Side-chain swaps in a minibinder against bacterial DNA-deoxyinosine glycosylase

The binder covers a surface of DNA-deoxyinosine glycosylase, a bacterial DNA repair enzyme, where a long loop near the N-terminus runs beside a helix and shorter loops. Aromatic and small nonpolar side chains lie there among charged ones. All structures here are computed rather than measured, so every effect on binding is a prediction too.

Target sequence: MVKSFQPIITDYSKILILGSMPGEVSLAKHEYYGNPRNKFWRIFYSLMNMEYQVEYEKRYANLLECGWALWDVILSCERQGSLDINIKNAISNDFKELYRRFPGLKIIAFNGTKAYDIYRRQVGLDLKDDLVYHVLPSTSPANTMTFEMKLEKWRVLTQYRFSE

Starting minibinder, 67 residues: NEKDLLEILQYVLEVIKEQPDREYKIFDLEIFLKIYKYITKKHGLEGNKKFQKVGKEARELLEKLQQ

Folding the sequences together gives this model.
Amino acid sequence: MVKSFQPIITDYSKILILGSMPGEVSLAKHEYYGNPRNKFWRIFYSLMNMEYQVEYEKRYANLLECGWALWDVILSCERQGSLDINIKNAISNDFKELYRRFPGLKIIAFNGTKAYDIYRRQVGLDLKDDLVYHVLPSTSPANTMTFEMKLEKWRVLTQYRFSE
Amino acid sequence: NEKDLLEILQYVLEVIKEQPDREYKIFDLEIFLKIYKYITKKHGLEGNKKFQKVGKEARELLEKLQQ
């Protein structure tokens, strides 16, 4: 059985990024998107026009300061390896409770179609009326789209500016 | 601003405290203390007593779990 992480989130978070489940490298490091071949952090720093930080704690802090949050759709599942296709018997996280606790969330961006598919089926798109949903290309190394193509799709998130 | 940074740290710590898995909670607290040190140094808040209280709470929780 594989278990996902606690969310990275505060009352100031406006954009929630949802993967399906952490990969093996991320689980071993206990870091969101810890595989150096995963493009998430490079995309984040490119979109925010910030200097990439090697240290995870700096990336964590920078993400929160930009009003982003991280979680995964799946609370627990059975999986062999890191691939989303190998996920079995998924139990989703409690998003009704999350939205109650963090009502400032406005944008839900799915990192890959698997996350979106599970969320749509098990959670639904009607828990909170003011959410805007984006389904974005997975940043996982299993997705062979070029970095530049992924970045262009993810750029949709930069249209959301929130007052500090 | 100092108030927002304090609230960020407080919310992150509260979410970590709700982690039911002991091993995950230890990892989360270790990461939290690195984040705490980074934020307080970056913003010159190392001597601020409200921030010191948050850091102390996290260190005491971690110590209890590692006994």

The binder's first helix follows the target loop from Q6 to Y12, while its second lies against target H30 and the helix carrying Y56 to A61. Each mutant is made from the template, meaning the best design so far, and is compared with it. The starting design is the first template.

1. In the computational model, does E18->W + K34->Y tighten or loosen the complex? It loosens it greatly. In the template, E18 on the first helix forms a salt bridge with target R101, and K34 on the second rests against target E57. With both charges replaced by bulky aromatics, the model finds no reliable placement for the binder. Lost charge pairing may contribute, but neither swap can be singled out.

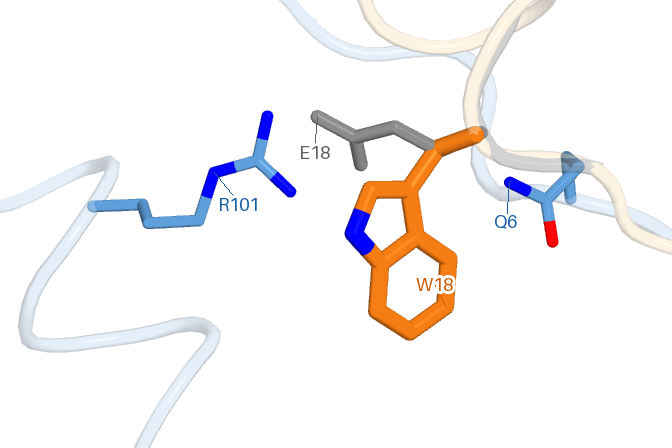
E18->W is overlaid on the template's pose near target Q6 and R101, with the old side chain gray, the new one orange and target residues blue. Dashes in these pictures mark polar contacts in a single prediction; a bond that most other predictions lack is treated as absent in the text.

2. Is predicted binding diminished in the D28->L mutant? Yes, severely. Binder D28, on the second helix, hydrogen-bonds to target H30. Leucine is similar in size but cannot make that bond, and the mutant has no convincing bound arrangement, which suggests that this polar contact helps anchor the binder.

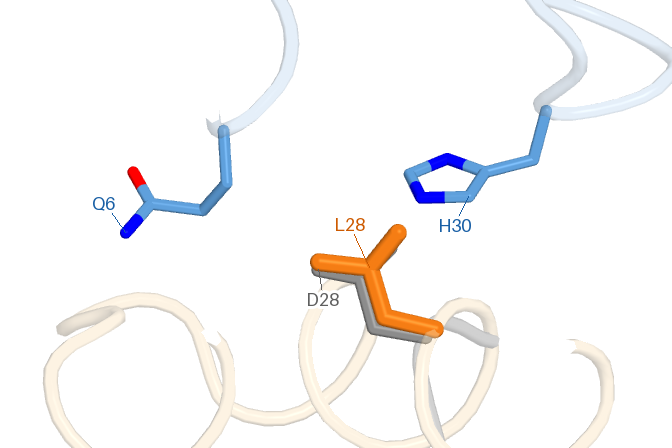
D28->L is overlaid on the template's pose near target Q6 and H30.

3. Is D4->M + D28->Y a predicted improvement over the template? No, it is a long step backward. Binder D4, early in the first helix, hydrogen-bonds to target Y12, as binder D28 does to target H30. Both carboxylates go, and the binder's position becomes uncertain. Given the previous mutant, losing D28 may be enough to explain this.

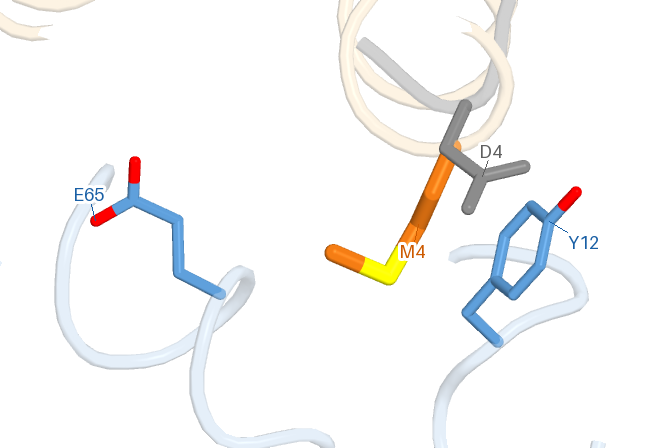
D4->M is shown with target Y12 and E65.

4. Does Y11->D tighten or loosen the modelled complex? It tightens it greatly, and this mutant becomes the template. Binder Y11, on the first helix, lies against target T10 and D11 and hydrogen-bonds to the latter. The new aspartate still touches T10 and bonds to the backbone of target D11. A short side chain may fit this loop better than a large ring, although it brings two negative charges close together, and the contacts do not fully explain so large a gain.

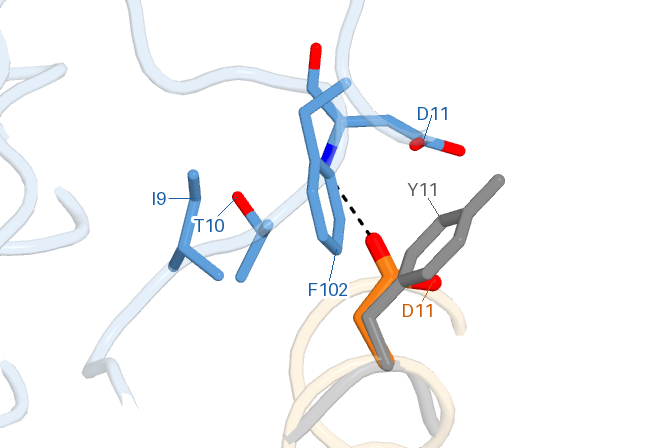
Binder Y11->D is shown with target I9, T10, D11 and F102.

5. Is binding expected to diminish with Y24->D? Yes, sharply. On the second helix, binder Y24 nestles against target K3, F5 and H30 and hydrogen-bonds to the K3 backbone. With aspartate there, no dependable complex emerges. A small charged group is probably a poor cover for this partly aromatic patch.

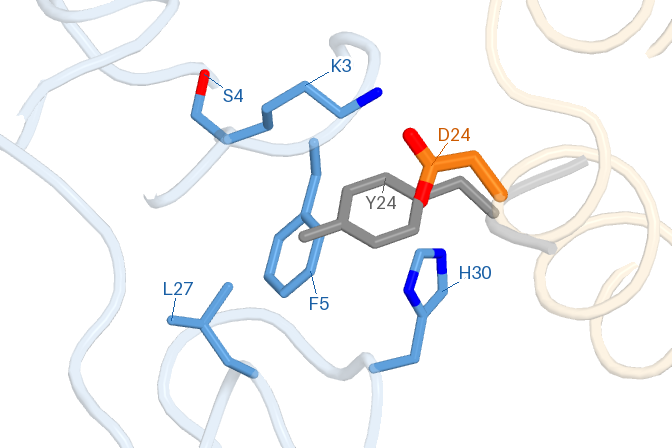
Y24->D is overlaid on the template's pose near target K3, F5 and H30.

6. Does D11->S + I39->V improve on the template's predicted binding? No, it is on par, and the template stays. Serine at binder position 11 keeps the contact with target T10 but gives up both the backbone bond and the nearby like charge, changes that may offset each other. On the second helix, V39 only grazes target A61, which isoleucine sits against.

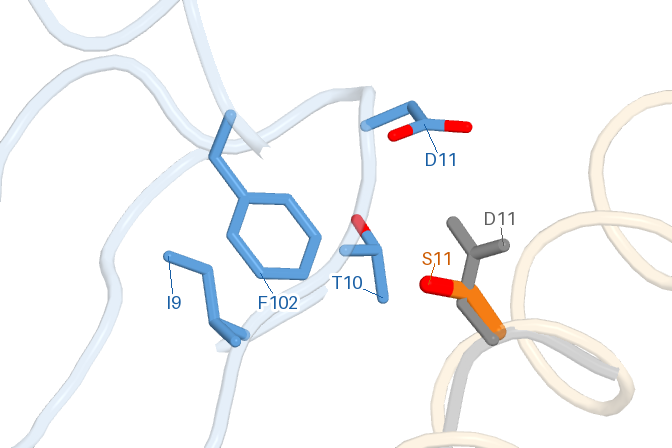
Binder D11->S is shown with target I9, T10, D11 and F102.

7. In the model, does F27->P + I31->M tighten or loosen the complex? It loosens it. Both swaps are on the second helix. P27 still touches target H30, while M31 keeps target Y56 and Y60 but trades H30 for E57. Binder I8 also gains a contact with target L64. Proline may strain the helix, or methionine may fit less snugly, and this pair cannot separate the two.

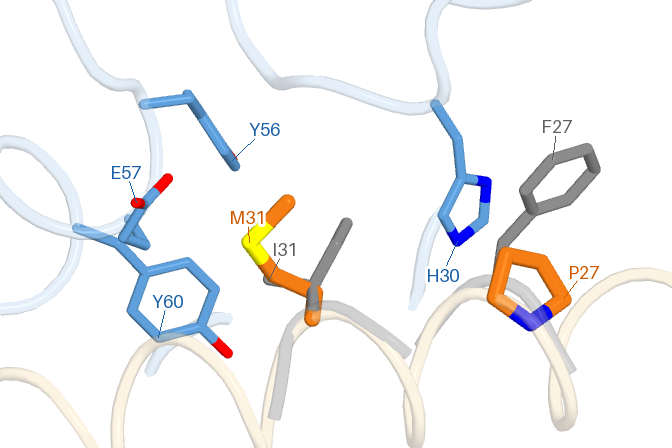
F27->P + I31->M is shown with target H30, Y56, E57 and Y60.

8. Is computed binding diminished in the D11->E + V15->A mutant? Yes, by a wide margin. Binder E11 keeps the aspartate's contacts and also presses against the like-charged target D11. Further along the first helix, V15 touches target P7 and makes a backbone hydrogen bond with target Q6, whereas alanine hardly reaches Q6. Either crowded acids or lost nonpolar contact could be responsible.

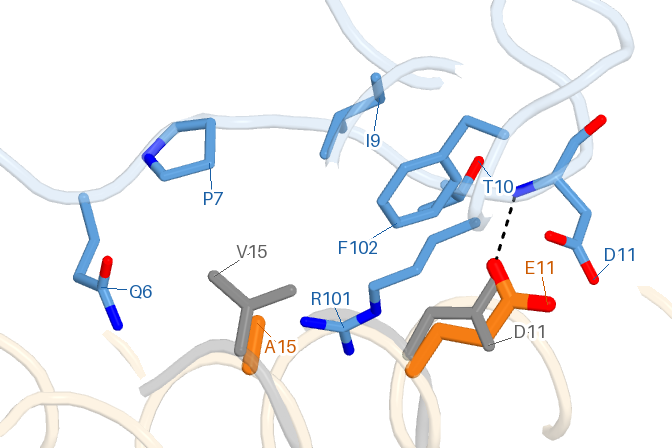
Binder D11->E + V15->A is shown with target Q6, P7, T10, D11 and F102.

9. Is D28->E + Y38->F expected to bind better than the template? No, far worse. Binder D28 touches and bonds to target H30, and Y38, later in the same helix, leans on target K58 and A61. Both swaps are conservative, yet the model cannot place the mutant with confidence. Position 28 may need aspartate's exact reach as well as its charge, though the missing tyrosine hydroxyl could also matter.

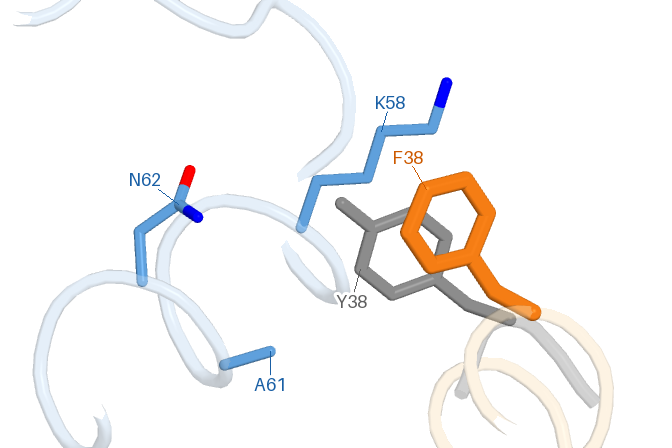
Y38->F is overlaid on the template's pose near target K58, A61 and N62.

10. Does I35->M + Y38->A tighten or loosen the predicted complex? It loosens it greatly, leaving no trustworthy binding mode. In the template both residues face the target helix, I35 against E57 and Y60, and Y38 against K58 and A61. Removing a ring and exchanging a branched side chain for a flexible one plausibly weakens this packing between helices, in unknown shares.

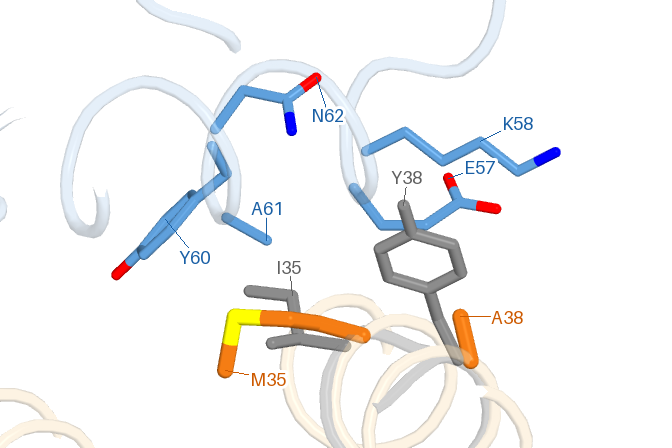
I35->M + Y38->A is overlaid on the template's pose near target E57, K58, Y60 and A61.

11. Is predicted binding diminished with F27->K + I35->V? No, it is enhanced, and both swaps enter the template. K27 lies against target H30 as phenylalanine does, and V35 retains target E57 and Y60. Binder I8 picks up target L64, but that also happens in mutant 7, which fares worse. The contacts therefore leave the gain unexplained, and it belongs to the pair.

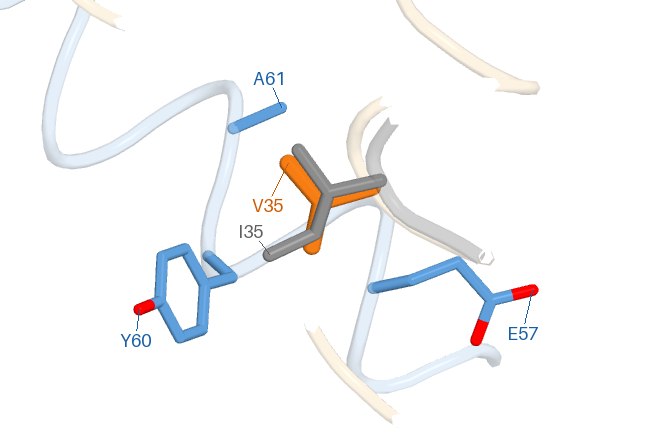
I35->V is shown with target E57, Y60 and A61.

12. Is I8->V + K27->S an improvement in modelled binding? No, it is about level, so neither swap is kept. On the first helix, the shorter V8 holds target T10 and Y12 but loses L64, while binder S27 still meets target H30. Neither the L64 contact nor a positive charge at binder position 27 appears essential.

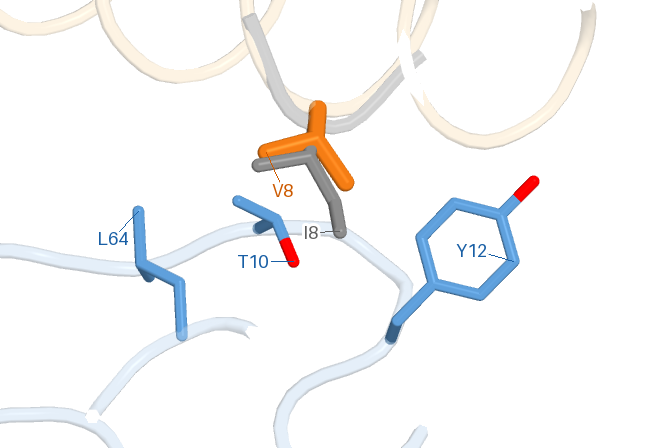
I8->V is shown with target T10, Y12 and L64.

13. In the model, does D4->R + Q19->N tighten or loosen the complex? It tightens it, and the mutant becomes the template. R4 stays against target Y12 without aspartate's hydrogen bond, and N19, in the loop between the two helices, keeps glutamine's contact with target Q6. Arginine might suit nearby target acids such as E65, but it forms no salt bridge, and the contacts do not reveal which swap helps.

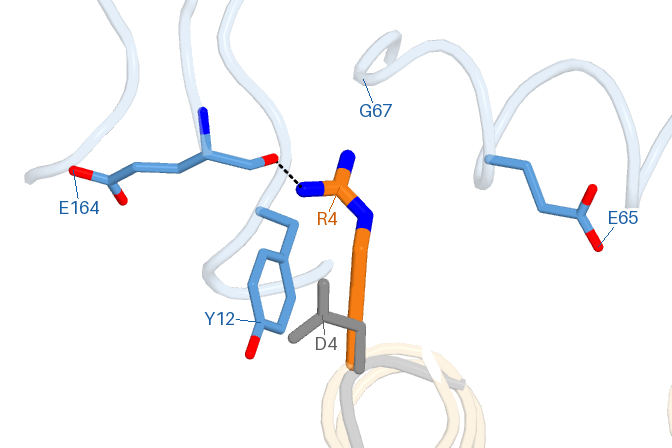
D4->R is shown with target Y12, E65, G67 and E164.

14. Is binding predicted to diminish in the I8->M + Y24->M mutant? No, it is essentially undiminished, and the template stands. M8 adds target E65 to its contacts with T10 and L64. M24 keeps target F5 and H30 but lets go of K3, and binder V15 loses its packing against target Q6. Set beside Y24->D, this suggests that nonpolar bulk matters more at position 24 than the hydrogen bond, unless M8 is masking a loss.

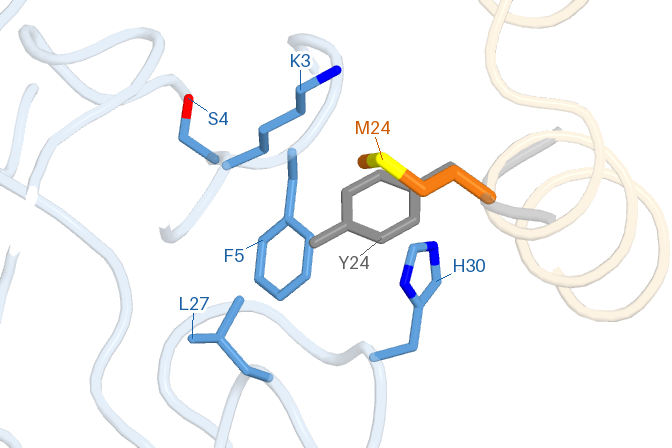
Y24->M is shown with target K3, F5 and H30.

15. Is E7->K + V15->I a computed improvement over the template? No, it is on par and is not carried forward. On the first helix, K7 exchanges glutamate's hydrogen bond to target Y12 for a salt bridge with target D11. I15 preserves valine's contacts with target Q6, P7 and F102. Binder I8 also reaches target E65, and binder D11 bonds to target T10, without evident benefit.

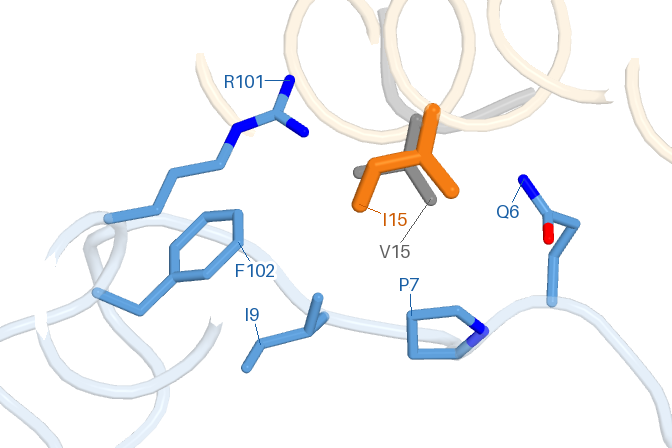
V15->I is shown with target Q6, P7 and F102.

16. Does I8->M + E18->L tighten or loosen the modelled complex? Neither; it is about unchanged, and the template remains. M8 spreads beyond target T10 and L64 to Y12 and E65, while L18 loses the salt bridge to target R101 and merely brushes Q6. That bridge may be dispensable, or methionine may compensate. Its loss alone seems unlikely to explain mutant 1.

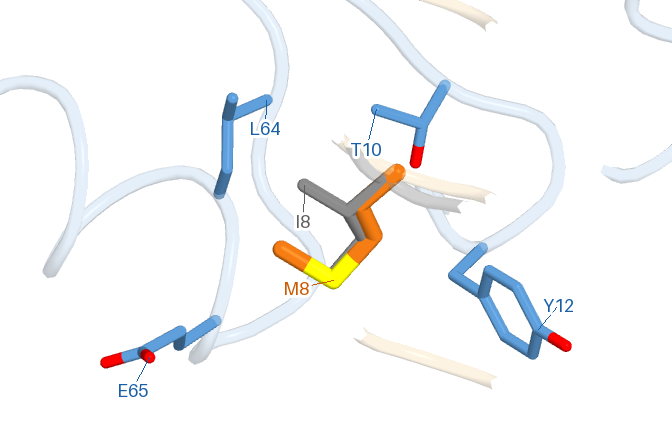
I8->M is shown with target T10, Y12, L64 and E65.

17. Is predicted binding diminished by E7->R? No, it holds about steady, and the template keeps E7. Like lysine, arginine stays against target Y12 but replaces the hydrogen bond with a salt bridge to target D11. Again binder I8 gains target E65 and binder D11 bonds to target T10. Position 7 seems to accept either charge because each finds a partner.

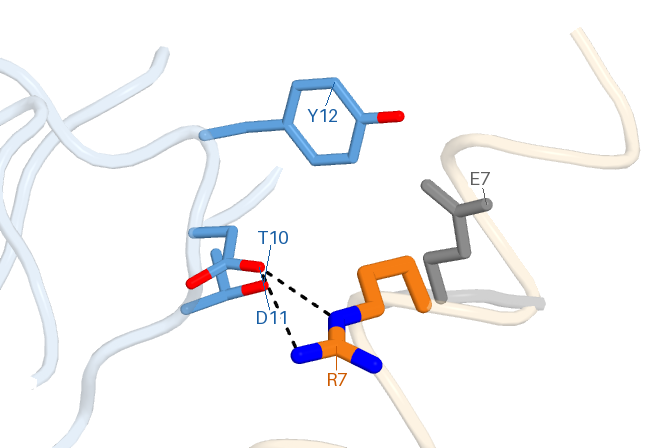
E7->R is shown with target T10, D11 and Y12.

18. Is V15->A an improvement in expected binding? No, it is a step backward. Alanine keeps the backbone hydrogen bond with target Q6 but loses valine's packing against Q6, P7 and F102. Since isoleucine is tolerated in mutant 15, this spot probably needs enough nonpolar bulk to fill it, which may also account for part of the loss in mutant 8.

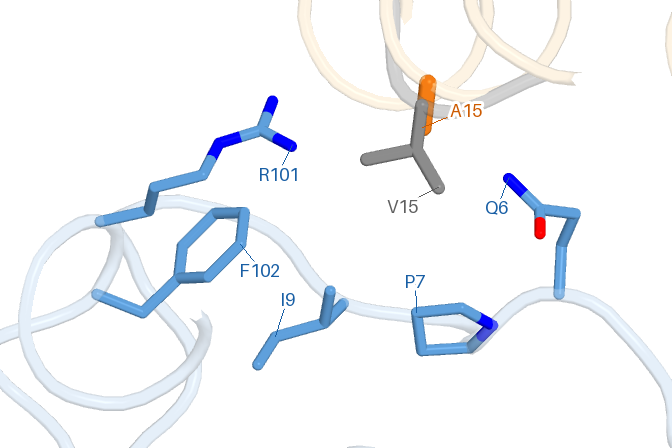
V15->A is shown with target Q6, P7 and F102.

The best design overall is mutant 13, which carries D4->R + Y11->D + Q19->N + F27->K + I35->V. Its predicted binding is far better than that of the starting design, and its interface is modelled with confidence.

Final sequence: NEKRLLEILQDVLEVIKENPDREYKIKDLEIFLKVYKYITKKHGLEGNKKFQKVGKEARELLEKLQQ

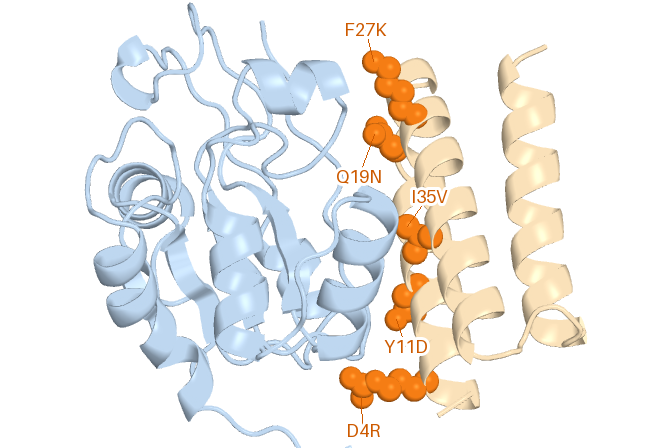
The whole final complex is shown with the target pale blue, the binder pale orange and the side chains that differ from the start as orange spheres.

Along the binder's first helix, the predictions favor a short polar residue at position 11, facing target T10 and D11. Aspartate there gives the only gain traceable to a single swap, and serine looks comparable. Position 15 is best served by valine or isoleucine against target P7 and F102. Position 7 accepts either charge, and position 8 appears to take several nonpolar side chains.

Along the second helix, they favor aspartate at position 28 for target H30, and tyrosine or perhaps methionine at 24 over target F5 and H30. The best design meets the target helix with branched nonpolar residues at 31 and 35 and tyrosine at 38, though these positions are tested only in paired swaps. K27 with V35 is favored as a pair, as is R4 with N19 elsewhere in the binder.

The predictions argue against replacing binder D28, putting aspartate at 24, shrinking 15 to alanine or keeping tyrosine at 11. With less certainty, they also disfavor proline at 27, replacing Y38, and aromatics at both 18 and 34. Extra contacts or salt bridges do not by themselves promise tighter predicted binding to this surface.